A tyrosine, the only aromatic residue of the site, lay in a strand flanked by helices and loops on the target, a DUF4255 domain-containing protein from Actinomycetes. The binder was a helical miniprotein of 68 residues. All structures were modeled, and the effects on binding are computed estimates that have not been tested by experiment.

Target sequence: MIDDVTSTLKDVIENRSGFPAGWVEVTSLDSGTNLTVGKLHICLYAVEEHGHVRNAPLVSTPAGYERPPLGLVLSYVMTYTGEHLECQKRLARVAQVFHSTPRLGAADIDPALQPRIQQLTVRLLSPTPEERTGLWTAYGRDFRLSLYYGVETVPLPLLESAGIDRVREHRITYGEVRG

Starting binder sequence: DDEERRRRLLREIAREVREIADELGEPEFQEAFDEFEEALDEFNDINHPEVLRALNRFLALWNRRRRQ

The two are predicted to dock like this:
């Protein structure tokens, strides 16, 4: 799911930016990673559960009442490696894409997310100077001009998949018994 | 409550990443998953810098594979 959200963001930027495809790259920003020059690098830096879903009532389904799907809030940093004015141009284009399309629906979302994800809401974040400094310090890199985006998913039935794993784990890992 | 929910989130993410690594079956993805799982076990926090570093390395590998 997280991988598919990340791929959706990459594809939306490439498809709507007006630049030839291949300029957006999913990257770890840690200091050990070589950042290819001439690319927009997108990196996930926070994963949180949507608080609203956590307290939502049971939902009615054809199979009965179920727990609400797990909703995620994903935070991304986006930076372009190149000449400084080109960085400004490329980041401005990303901002234009998401300003024009802050809600990504079925036509934009990676088919692998469907039907689990019905919409992504993309919003520009305004981290404080301290938050930005802390982020780049954690990666061991010098500060770079960047955009910060929060992506909120529509709830999905992730907990049902965990139930399947628990059945398999019960069979395999009688941990107290096997010692 | 909030700690229990965080542990559930961690397990769900780890399960999804493992499923992708197993589906692809390549040593590179298995190694990247092992690093992610090891970091997650050590820090017990998806937002820990070392955990996110390992997750982002996995996401980068997967995205490169998907483009082919």

The starting binder met the target through its first helix, its third helix and the loop preceding the third. Each variant was built on the running best and compared with it. Substitutions always refer to the binder.

## Variant 1

Asn47Leu with Trp62Tyr ranked far worse, and the binder could not be placed reliably. Asn47, in the loop, had hydrogen-bonded to the backbone of target Val47, while Trp62 in helix 3 had rested on target Asp3 and Ser7. Leucine has no side-chain hydrogen-bonding group and tyrosine has a smaller ring, so either could have contributed.

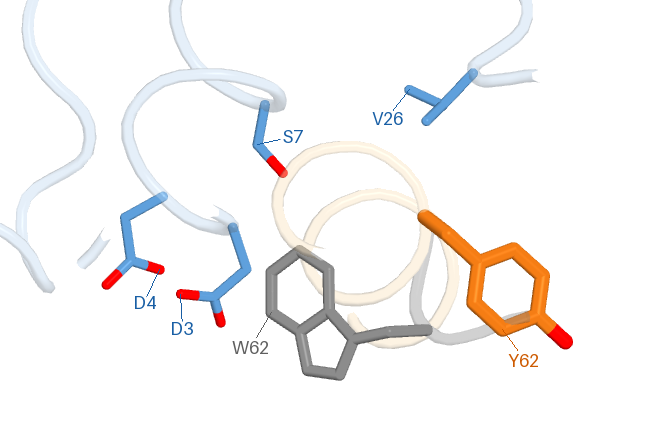
Trp62Tyr overlaid on the earlier pose, with the old side chain gray, the new one orange and target Asp3, Asp4, Ser7 and Val26 blue. Each close-up shows one of several predicted models, with close polar atoms joined by dashes; the text goes by what most predictions agree on, which may be fewer bonds.

## Variant 2

Leu9Phe with Arg57Asp came out ahead in the prediction and became the running best. In helix 1, Leu9 had lain against target Glu48, whereas phenylalanine also reached Val47, Glu49, Leu70 and Leu72. Position 57 only grazed target Ser28 before and after. Elsewhere, binder Ile13, Leu55 and Ala60 gained contact with target Leu72, Leu44 and Val26, respectively, and binder Arg64 lost its salt bridge to target Glu25. The ring's broader nonpolar contact was a plausible cause, though it was not isolated.

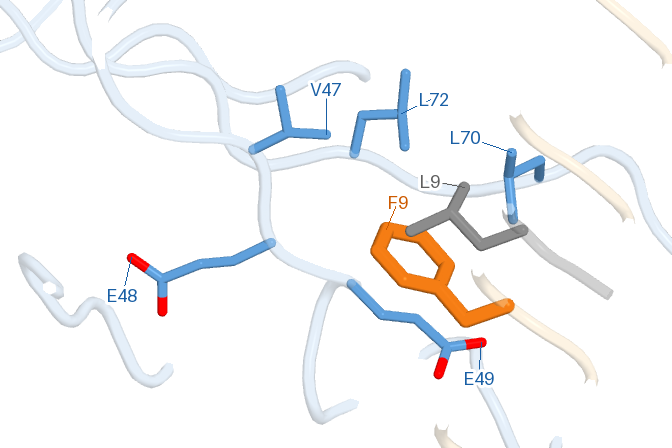
Leu9Phe beside target Val47, Glu48, Glu49, Leu70 and Leu72.

## Variant 3

Phe9Gly alone left predicted affinity far lower, with no dependable binding mode. Glycine removed the ring that had covered the patch around target Val47, Leu70 and Leu72, and its flexibility may also have weakened helix 1.

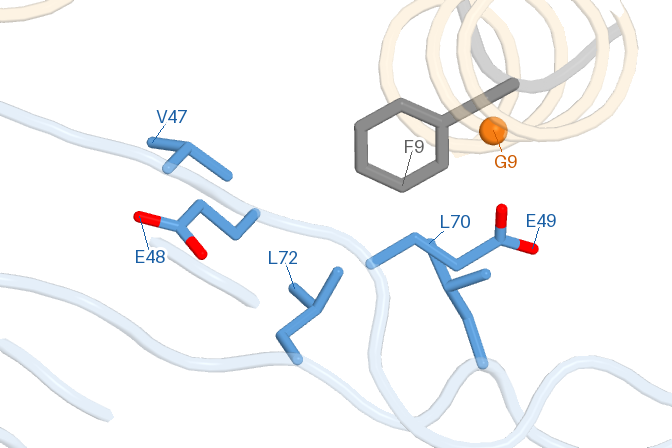
Phe9Gly beside target Val47, Glu48, Glu49, Leu70 and Leu72.

## Variant 4

Arg5Thr with Glu16Gln fell far behind in the prediction, and the complex became uncertain. In helix 1 of the running best, Arg5 had sat near the like-charged target Arg54, and Glu16 against target Met1. These contacts did not readily explain so large a loss.

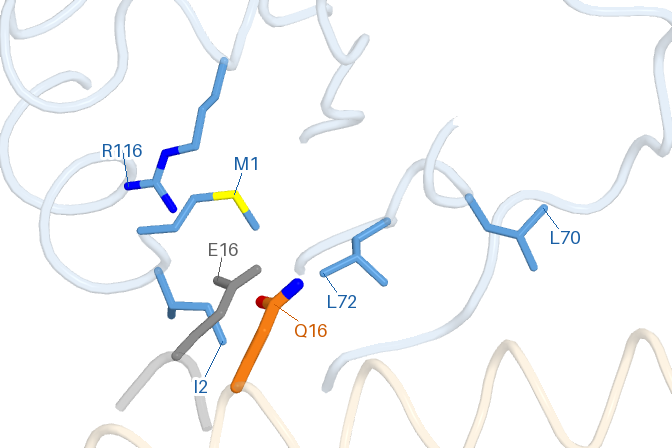
Glu16Gln near target Met1, Ile2, Leu70 and Arg116.

## Variant 5

Phe9Tyr with Arg53Asn was expected to hurt binding greatly and yielded no trustworthy pose. Tyrosine added a hydroxyl to the ring facing target Leu70 and Leu72, where a polar group might be costly to bury. Asparagine, however, also shortened a helix 3 side chain that had leaned on target Asp30.

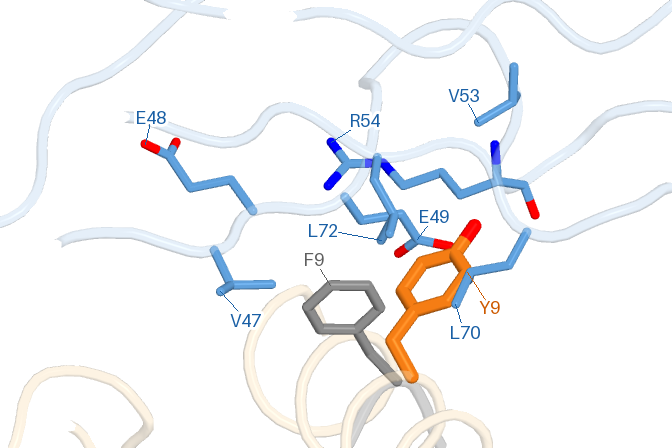
Phe9Tyr overlaid on the earlier pose near target Val47, Glu48, Glu49, Leu70 and Leu72.

## Variant 6

Glu16Leu with Asn47Gly ranked far worse, leaving the binder's position unresolved. Leucine removed the charge next to target Met1, and glycine removed the side chain at the loop position that had bonded to the backbone of target Val47. Both variants lacking Asn47 thus fared poorly, although each carried another substitution.

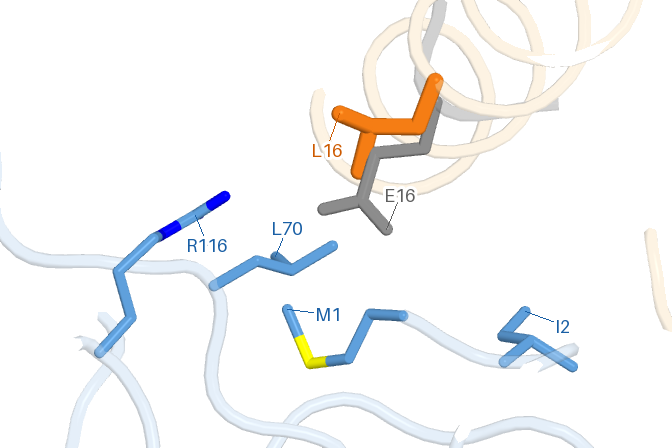
Glu16Leu overlaid on the earlier pose near target Met1, Ile2, Leu70 and Arg116.

## Variant 7

With Ile20Ala and Arg67Asn, predicted affinity was far higher, and the pair was carried forward. Ile20 in helix 1 had pressed against target Asp3, which alanine hardly reached. Near the binder's C-terminus, Arg67 had no stable contact by this stage, and asparagine made none. Withdrawing a hydrophobic group from a carboxylate may have helped, but the substitutions were not separated.

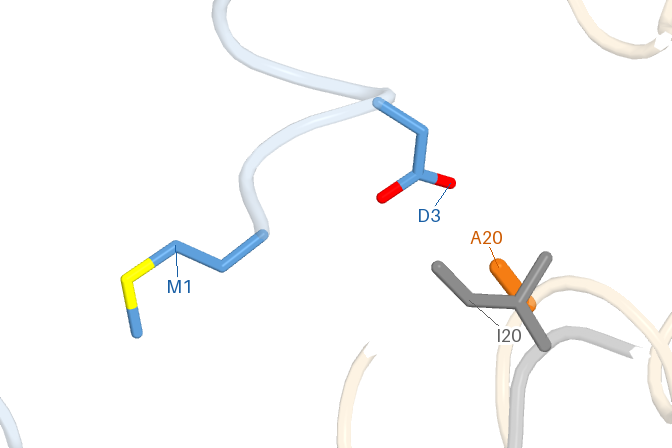
Ile20Ala beside target Met1 and Asp3.

## Variant 8

Leu52Lys with Asn56Asp came out far behind in the prediction, without a credible docked structure. In helix 3, Leu52 had lain on target Tyr45, and Asn56 had touched target Ser28 and Leu44, hydrogen-bonding to the latter's backbone. Both substitutions put charges into these contacts, and aspartate lacks the amide's ability to donate a hydrogen bond.

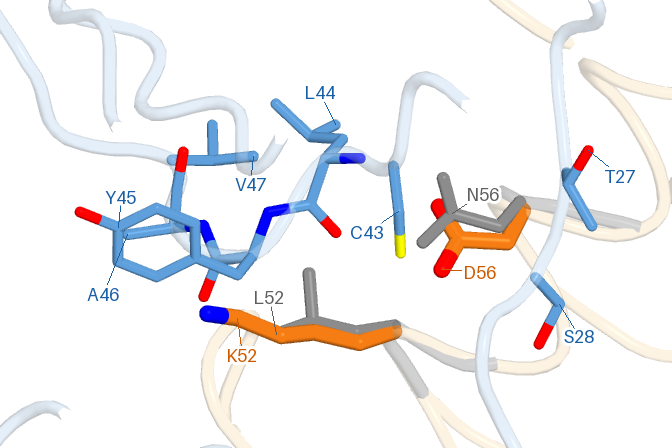
Asn56Asp and Leu52Lys overlaid on the earlier pose near target Ser28, Leu44 and Tyr45.

## Variant 9

Glu12Asp with Leu55Tyr ranked far worse, and no pose was well supported. Glu12 in helix 1 had met target Leu70, and Leu55 in helix 3 had met target Leu44. Aspartate may have been too short, or tyrosine too bulky for a leucine-to-leucine fit.

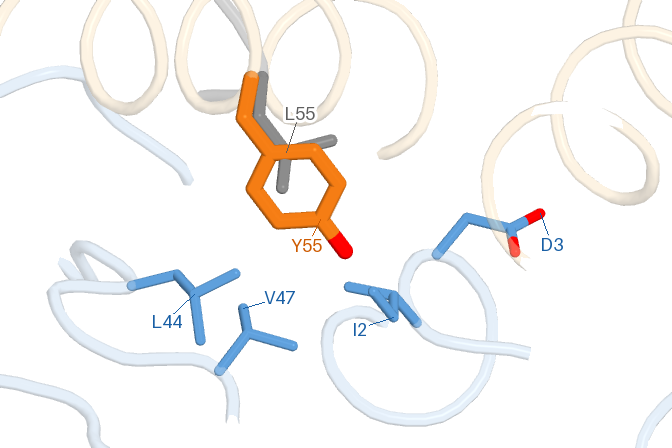
Leu55Tyr overlaid on the earlier pose near target Ile2, Asp3, Leu44 and Val47.

## Variant 10

Phe9Leu with Ile46Pro gave far lower predicted affinity. Leucine only brushed target Leu70 and Leu72, giving up the ring's broad contact, and proline lost the loop's hold through Ile46 on target Val47. A new salt bridge from binder Arg8 to target Glu49 apparently did not offset the lost packing.

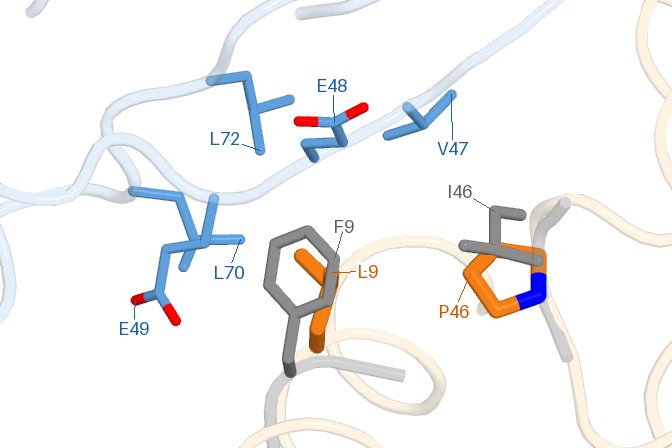
Phe9Leu and Ile46Pro beside target Val47, Glu48, Glu49, Leu70 and Leu72.

## Variant 11

Asn56Asp with Asn63Asp was expected to hurt severely, and the binder found no reliable placement. Asn56 had bonded to the backbone of target Leu44. Asn63, further along helix 3, had bonded to target Ser7 and touched Lys10 and Val26. Carboxylates may have disrupted these bonds while adding negative charge near an already acidic surface.

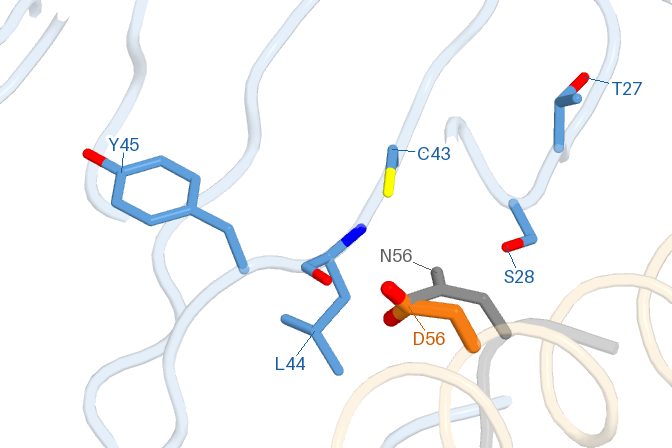
Asn56Asp overlaid on the earlier pose near target Ser28, Cys43, Leu44 and Tyr45.

## Variant 12

Glu16Gln with Arg53Met ranked worse. Glutamine stayed against target Met1 but lost the salt bridge that Glu16 by now formed with target Arg116. Methionine preserved the contact with target Asp30. The missing ion pair was the likelier explanation, though not a proven one.

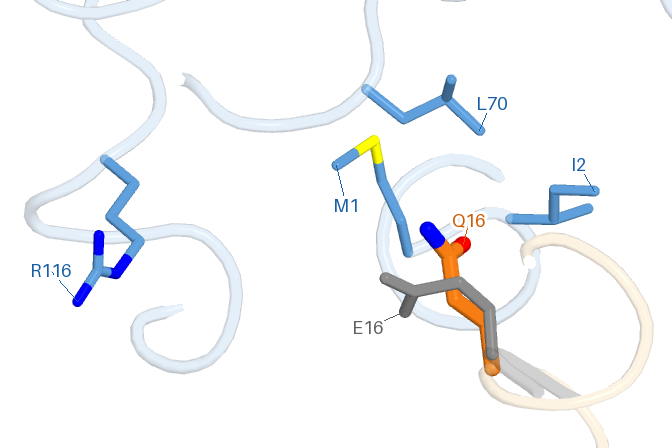
Glu16Gln near target Met1, Ile2, Leu70 and Arg116.

## Variant 13

Phe29Ala came out ahead in the prediction and joined the running best. Neither side chain at this helix 2 position made lasting contact with the target, so the interface contacts did not explain the gain. An indirect effect on how the binder's helices packed was possible.

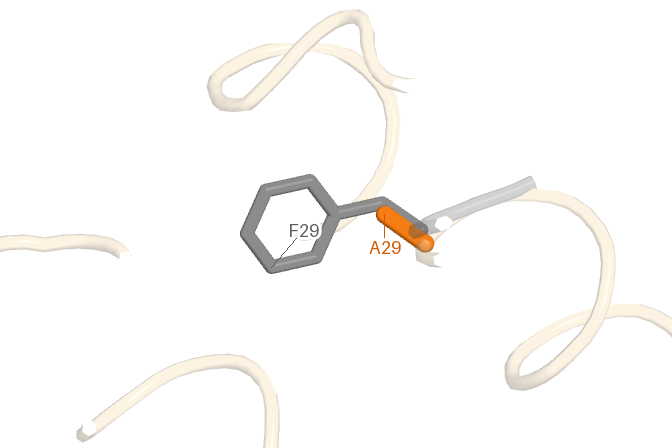
Phe29Ala, with no target residue close enough to be drawn.

## Variant 14

Glu16Arg with Asp57Glu ranked far worse and left the complex poorly defined. Glu16 had bonded to the backbone of target Met1 and paired with Arg116, so charge reversal probably turned attraction into repulsion. Asp57 had only skimmed target Ser28.

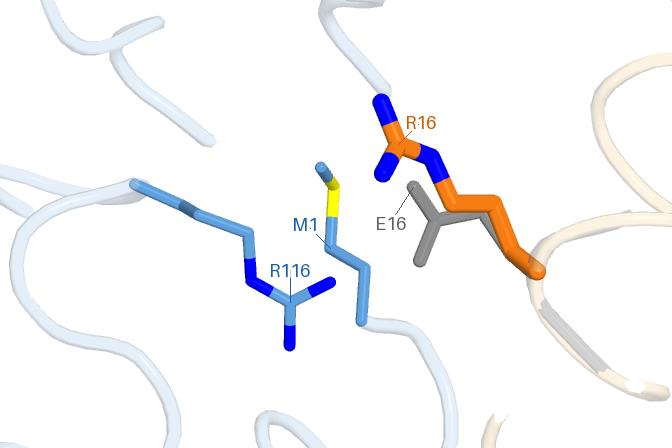
Glu16Arg overlaid on the earlier pose near target Met1 and Arg116.

## Variant 15

For Asn56Ile alone, predicted affinity was far lower. Isoleucine kept contact with target Ser28 and Leu44 and added Cys43, but lost the hydrogen bond to the Leu44 backbone. Together with the aspartate variants, this suggested that the position needed a neutral hydrogen-bonding amide more than extra packing.

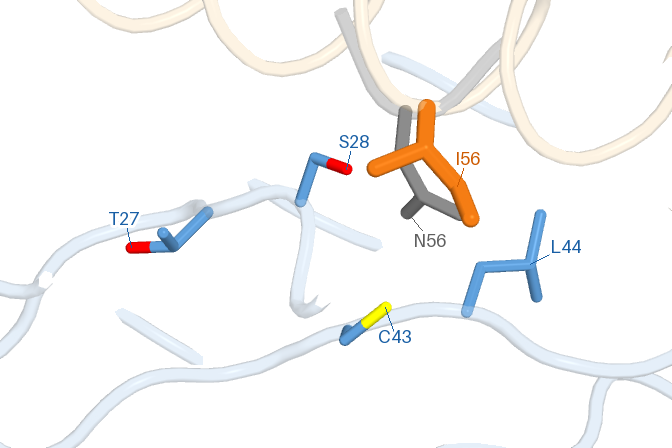
Asn56Ile beside target Thr27, Ser28, Cys43 and Leu44.

## Variant 16

Ile46Pro with Leu52Ile finished far behind in the prediction. Proline scarcely reached target Val47, on which Ile46 had rested. The loss came despite added contacts: Ile52 touched target Ala46 as well as Tyr45, binder Asn47 also met Ala46, and binder Asp57 bonded to target Ser28. Proline may have distorted the loop, or the β-branched isoleucine strained helix 3.

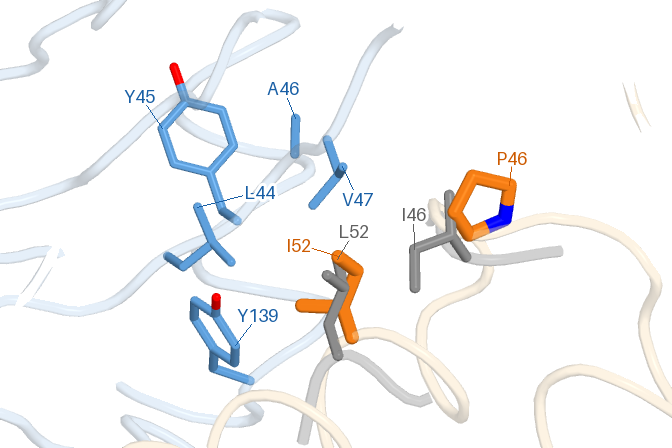
Leu52Ile and Ile46Pro beside target Leu44, Tyr45, Ala46 and Val47.

## Variant 17

Arg53Gln ranked about the same and was not retained. Glutamine lay against target Asp30 as arginine had, suggesting that this contact did not require a positive charge.

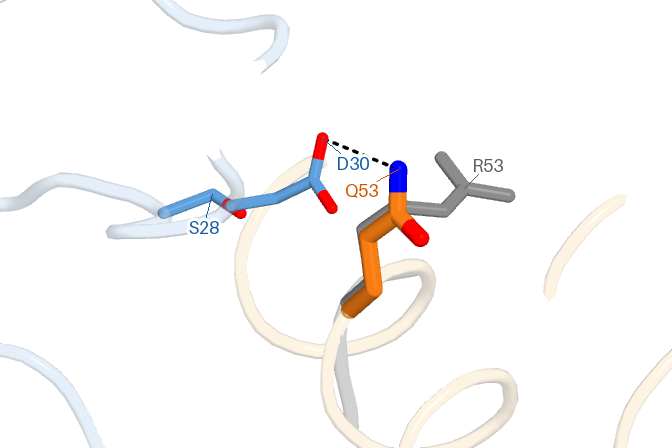
Arg53Gln beside target Ser28 and Asp30.

## The resulting design

The overall best was variant 13, which carried Leu9Phe, Ile20Ala, Phe29Ala, Arg57Asp and Arg67Asn. It ranked far better than the starting binder, and its interface was predicted with confidence.

Final binder sequence: DDEERRRRFLREIAREVREAADELGEPEAQEAFDEFEEALDEFNDINHPEVLRALNDFLALWNRRRNQ

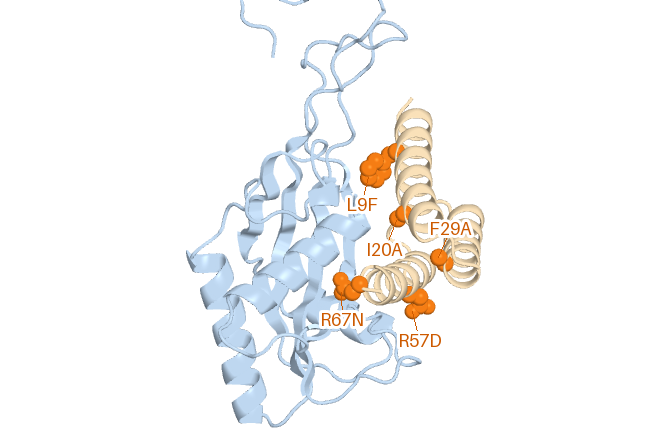
The whole final complex, with the target pale blue, the binder pale orange and side chains that differ from the start as orange spheres.

The predictions most clearly favored phenylalanine at binder position 9, covering the patch around target Val47, Leu70 and Leu72, and asparagine at 56, bonding to the backbone of target Leu44. Paired substitutions gave weaker support for glutamate at 16 opposite target Arg116, asparagine at 47 and 63 for hydrogen bonding, and aliphatic side chains at 46, 52 and 55 along the target's Leu44 to Val47 stretch. In the final model, binder Ile13 and Leu59 also covered target Ile2, Trp62 bonded to target Asp3, and Arg66 paired with target Asp11 and Asp110.

Away from these anchors, the predictions favored alanine at 29 and, as part of a pair, at 20, while position 53 tolerated glutamine. They argued against glycine at 9 and isoleucine at 56 and, less directly, against other replacements of Phe9, charges at 52 or 56, loss of the acid at 16 and proline at 46.